User: The target is a helix-turn-helix transcriptional regulator from Azospirillum.

Target sequence: MSALTTRLRCRMDFLGLGVDETAVRVGVRYKVFSRYIAGTAKQNLHPDRFIRLCTVLAVTPDQAFGLAPMPGVDSDAPSDPDTCVSERIRASLSVLDASALRLAADLLESVAKGSVVQGVASHEVS

Starting binder sequence: SNEDISRIINALERIAKRQGLSLLELLIKYGVPEEEAREFVRAIKEGKPKISKNILIAIFRIAEANQ

All structures and binding outcomes here are computed rather than measured.

The first trial is p.Phe60Ile, in the binder's fourth helix. The starting design cannot be placed reliably on the target, so Phe60's contacts are unknown. What is the net effect on binding?

Expert: A large predicted gain, making this the current lead. The binder now adopts a defined position, with Ile60 against the target's Pro61 and Phe65. A compact, branched hydrophobic side chain probably fits this nonpolar patch better than a broad ring.

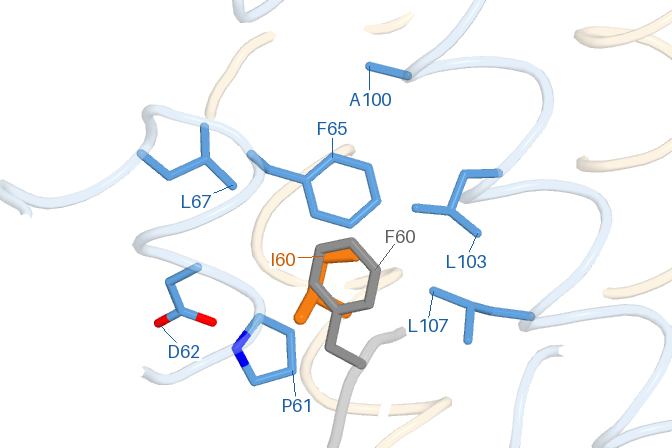
The p.Phe60Ile swap near target Pro61 and Phe65, with the old side chain gray, the new one orange and target residues blue. Here and below, any dashes link polar atoms that lie close in one sampled model; the description keeps to bonds found in a majority of the models.

User: In the binder's first helix, Asp4 touches target Leu101 and forms a salt bridge with Arg102. Is p.Asp4Val likely to strengthen binding?

Expert: No, it is predicted to be neutral, so the lead stands. Valine touches both residues but cannot form the salt bridge. Either that charge pair contributes little, or nonpolar contact compensates for it.

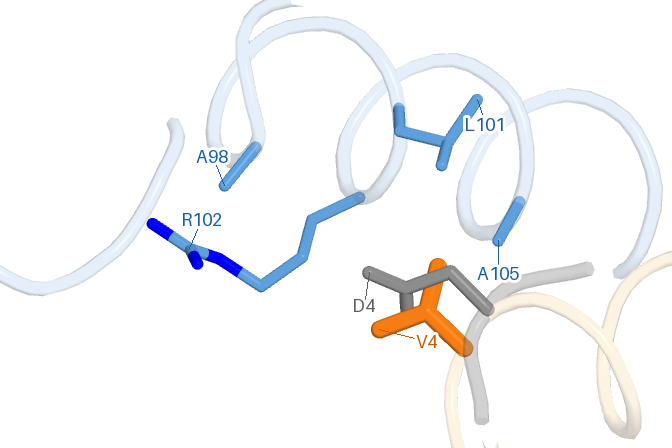
The p.Asp4Val swap beside target Leu101 and Arg102.

User: Ala11, further along that helix, sits against target Leu108 and Glu109. Is p.Ala11Phe an upgrade?

Expert: No, a severe predicted downgrade, and it is dropped. The binder no longer has a dependable placement. The helices probably approach so closely here that a methyl group fits and a ring forces them apart.

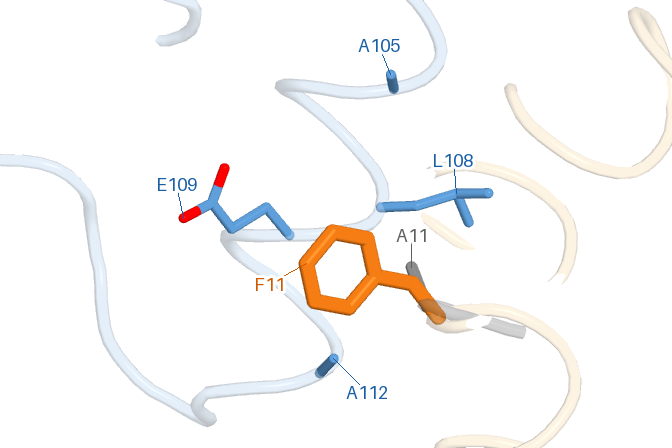
The p.Ala11Phe swap with target Ala105, Leu108, Glu109 and Ala112.

User: Does p.Ile60Arg, replacing the binder's contact with target Pro61 and Phe65, improve binding?

Expert: No, predicted binding is far worse, and Ile60 stays. The binder's position again becomes uncertain. Burying a long, charged side chain against nonpolar residues is probably too costly, even with the target's acidic Asp62 nearby.

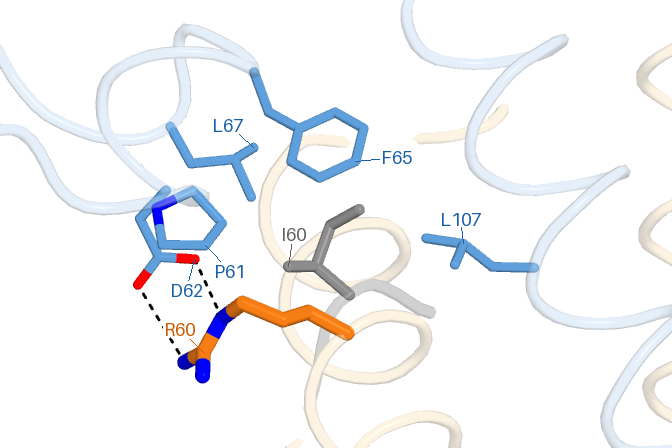
The p.Ile60Arg swap near target Pro61, Asp62 and Phe65.

User: Glu64, in the binder's fourth helix, touches target Pro61 and lies close to Asp62. Tell me whether p.Glu64Met affects binding.

Expert: It seems to: predicted binding improves, and this becomes the current lead. Met64 keeps the Pro61 contact and also reaches the target's Ile51. The swap likely helps both by removing repulsion between neighboring negative charges and by adding flexible hydrophobic contact.

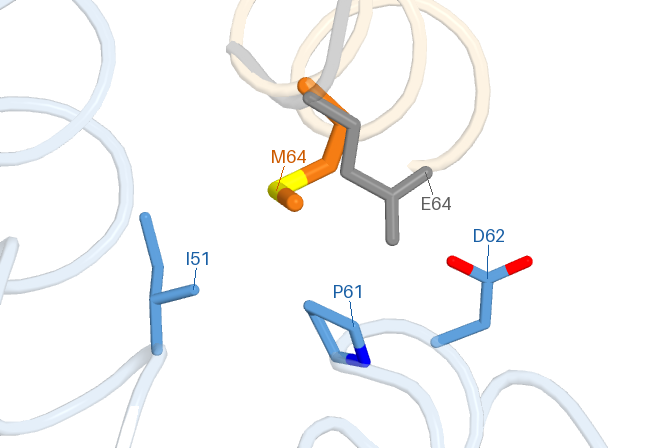
The p.Glu64Met swap with target Ile51, Pro61 and Asp62.

User: Ile15, in the binder's first helix, rests on target Ala112. Could p.Ile15Leu weaken the interaction?

Expert: Unlikely; it is predicted to stay similar, and Ile15 is retained. Leucine touches target Val111 as well as Ala112, without a clear benefit. This spot appears to accept either shape of a similarly sized hydrophobic residue.

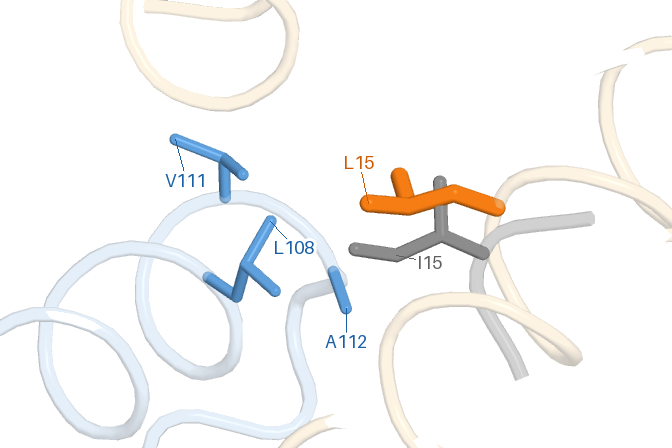
The p.Ile15Leu swap beside target Leu108, Val111 and Ala112.

User: With Met64 in place, binder Ile60 still meets target Pro61 and Phe65. What is the net effect of the reversion p.Ile60Phe?

Expert: A large predicted loss, so Ile60 remains. The ring touches those residues plus target Ala104 and Leu107, while binder Leu56 loses contact with Phe65. The extra bulk may disturb the neighboring fit: touching more residues need not mean fitting better.

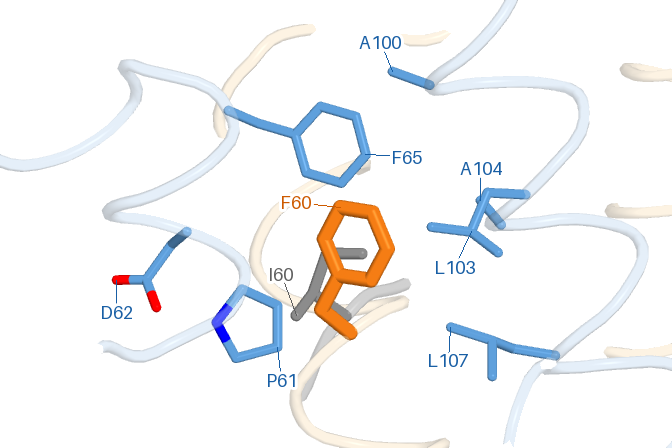
The p.Ile60Phe swap among target Pro61, Phe65, Ala104 and Leu107.

User: Arg38, in the binder's third helix, has no consistent contact with the target. Is p.Arg38Lys likely to strengthen binding?

Expert: No, the prediction is essentially unchanged, as is the lead. Lysine also stays clear of the target, and exchanging positive residues away from the interface would be expected to matter little.

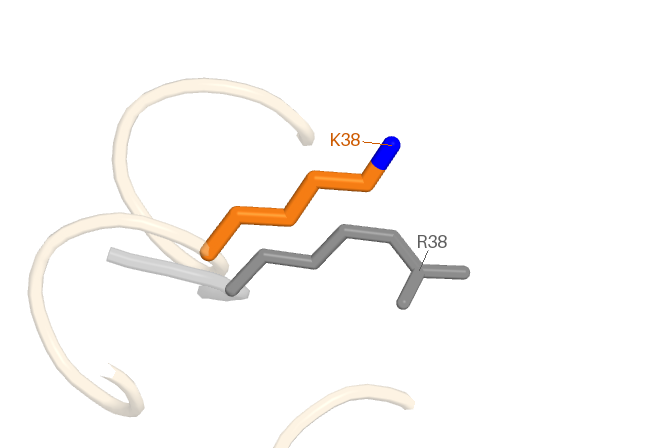
The p.Arg38Lys swap, with no target residue close enough to draw.

User: Leu56, in the binder's fourth helix, nestles against target Phe65, Leu67 and Leu96. Is p.Leu56Tyr an upgrade?

Expert: No, a predicted downgrade, so Leu56 stays. Tyrosine keeps Phe65 and Leu96 but loses Leu67. Its rigid ring and polar hydroxyl probably suit this hydrophobic cluster less well than leucine's shape does.

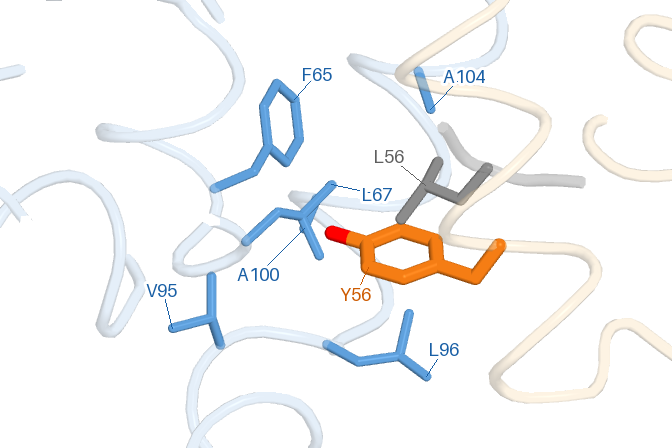
The p.Leu56Tyr swap among target Phe65, Leu67 and Leu96.

User: Both swaps in p.Asp4Ala/p.Ile9Val lie in the binder's first helix. Asp4 touches target Leu101 and pairs with Arg102, while Ile9 has no regular target partner. Does this improve binding?

Expert: Yes, in the prediction, and both swaps enter the current lead. Ala4 still touches Leu101 and Arg102, without the salt bridge, and Val9 stays off the target. Binder Leu56 loses contact with Leu96. Alanine's small size and preference for helices may help, but neither swap is tested alone, so neither can take the credit.

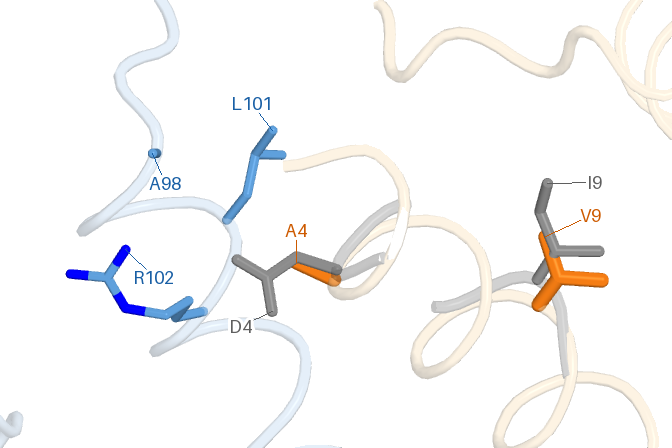
The p.Asp4Ala/p.Ile9Val swaps, with target Ala98, Leu101 and Arg102.

User: Binder Ala4 now lies against target Leu101 and Arg102, and Leu56 against Phe65 and Leu67. Tell me whether p.Ala4Leu/p.Leu56Ile affects binding.

Expert: It seems to: predicted binding weakens sharply, and both swaps are discarded. Leu4 keeps alanine's partners, but Ile56 shifts to target Leu96 and Leu101. Binder Arg7 loses target Ala105, and Ile8 loses Ala104 and Leu108. This suggests the binder sits differently, though either swap could be responsible.

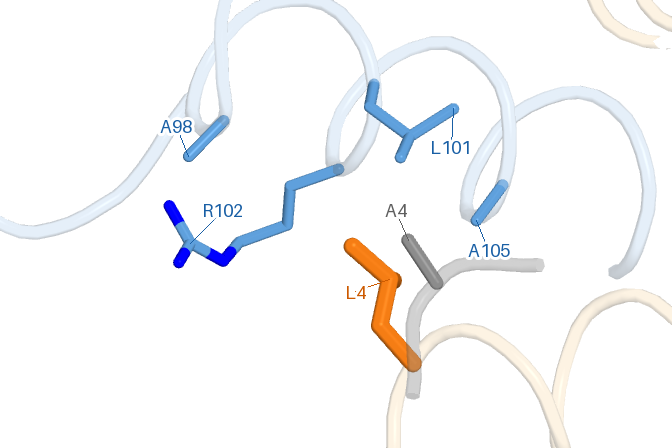
The p.Ala4Leu swap from this pair, near target Leu101, Arg102 and Ala105.

User: In the current lead, Ala4 touches target Leu101 and Arg102, and Ile60 touches Phe65. Could p.Ala4Glu/p.Ile60Phe weaken the interaction?

Expert: Yes, it is predicted to weaken it greatly, and the lead is unchanged. Glu4 keeps both contacts and restores a salt bridge to Arg102, while Phe60 spreads across target Pro61, Phe65, Ala104 and Leu107. Phenylalanine is the likelier cause, since it fares badly on its own earlier. Glutamate's separate effect is unknown.

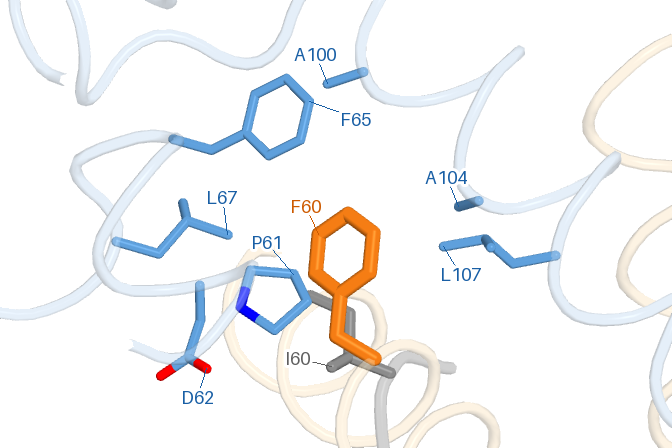
The p.Ile60Phe swap from this pair, near target Pro61, Phe65, Ala104 and Leu107.

User: Ile57, in the binder's fourth helix, leans on Leu67 in a target loop. What is the net effect of p.Ile57Ser?

Expert: A predicted net gain, and Ser57 joins the current lead. Serine only grazes Leu67, so the contacts do not explain the improvement. A small polar residue may simply sit more comfortably at this edge of the interface.

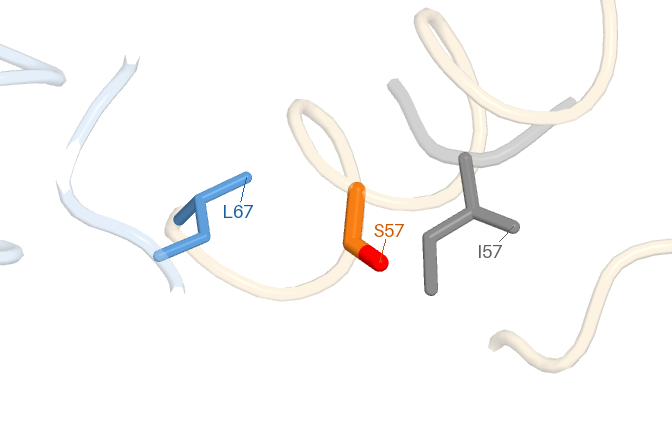
The p.Ile57Ser swap beside target Leu67.

User: The binder's own Ile51, in a loop, contacts target Leu101. Is p.Ile51Val likely to strengthen binding?

Expert: No, it is predicted to be neutral, and isoleucine stays. Valine still reaches Leu101, which suggests that the slightly shorter branched side chain is enough for this contact.

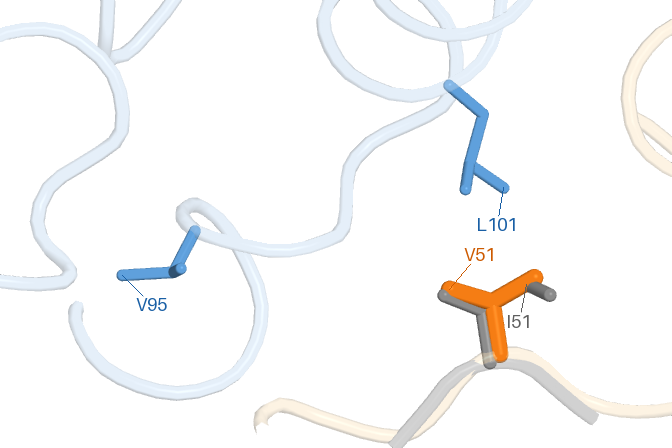
The binder's p.Ile51Val swap near target Val95 and Leu101.

User: Binder Met64 lies across the target's Ile51 and Pro61. Is p.Met64Ala an upgrade?

Expert: No, a steep predicted downgrade, so Met64 is kept. Alanine makes no lasting target contact, and binder Gln67 also loses the target's Ile51. This suggests that removing the original negative charge is not enough, and that the side chain must also reach the hydrophobic patch.

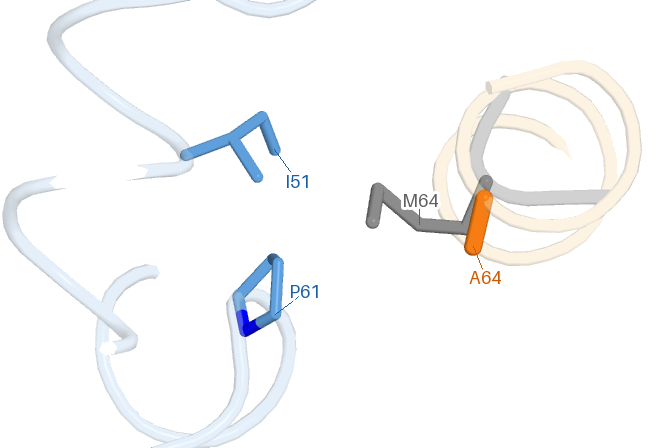
The p.Met64Ala swap opposite target Ile51 and Pro61.

User: Next door, binder Ala63 touches target Leu107. Does p.Ala63Ile improve binding?

Expert: No, it is roughly neutral in the prediction and is not adopted. Isoleucine adds contact with target Leu108, and binder Ile15 gains Leu108 and Val111. However, binder Ile8 loses Leu108 and Met64 loses the target's Ile51, so gains and losses may cancel.

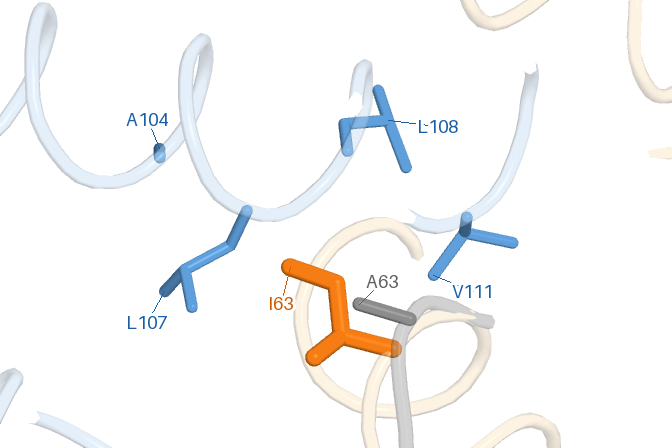
The p.Ala63Ile swap with target Ala104, Leu107, Leu108 and Val111.

User: Lys53, in the binder's fourth helix, brushes target Leu67. Tell me whether p.Lys53Glu affects binding.

Expert: It doesn't appear to in the prediction, and Lys53 remains. Glutamate touches Leu67 too. The contact probably uses the carbon portion of either side chain, leaving the charge unimportant.

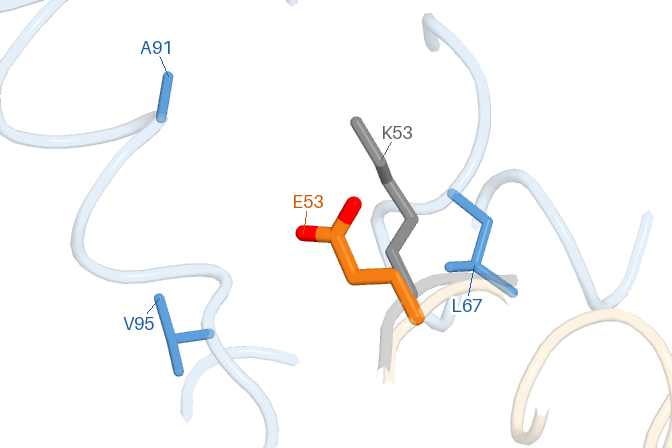
The p.Lys53Glu swap near target Leu67, Ala91 and Val95.

User: Could p.Met64Phe, changing the binder residue that covers target Ile51 and Pro61, weaken the interaction?

Expert: Yes, a large weakening is predicted, and Met64 stays. Phenylalanine touches the same residues, so the contacts alone do not explain the loss. Methionine's slender, flexible chain may follow this surface in a way a rigid ring cannot.

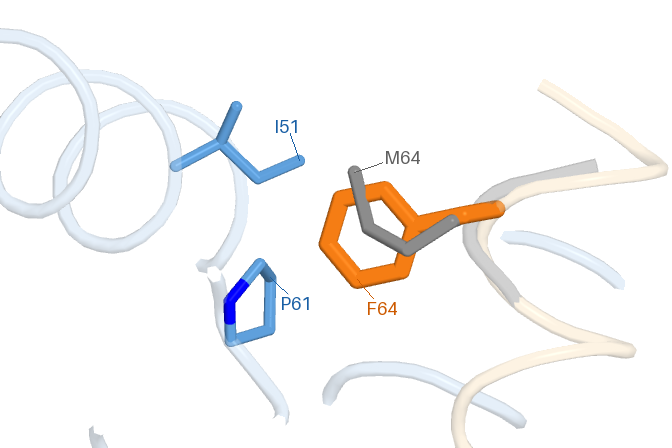
The p.Met64Phe swap against target Ile51 and Pro61.

User: Which design is best overall, and what does this target want from a binder?

Expert: The best carries p.Asp4Ala/p.Ile9Val/p.Ile57Ser/p.Phe60Ile/p.Glu64Met. It is predicted to bind far better than the starting design, with a confidently modelled interface.

Final binder sequence: SNEAISRIVNALERIAKRQGLSLLELLIKYGVPEEEAREFVRAIKEGKPKISKNILSAIIRIAMANQ

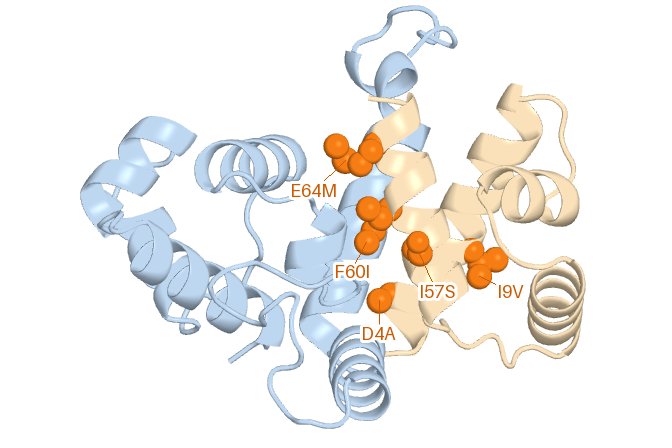
The final complex, with the target pale blue, the binder pale orange and the side chains that differ from the start as orange spheres.

The predictions favor a mostly hydrophobic face built from the binder's first and fourth helices. In the first, Ala4, Ile5, Ile8, Ala11, Leu12 and Ile15 follow the target helix from Leu101 to Ala112. Binder Arg7 forms salt bridges with target Asp106 and Glu109, while Arg14 and Arg18 hydrogen-bond to the target backbone around Ala112, though no trial tests these arginines.

In the fourth helix, the predictions favor leucine at 56 against target Phe65, Leu67 and Val95, compact isoleucine at 60 against Phe65, and long, flexible methionine at 64 across target Ile51 and Pro61. They also favor keeping binder position 11 small and using serine at 57. Binder positions 15, 38, 51, 53 and 63 tolerate the alternatives tried, and a salt bridge from position 4 appears dispensable.

The choices to avoid, by these predictions, are aromatic rings at binder positions 11, 56, 60 and 64, arginine at 60, and either an acidic or a very short side chain at 64.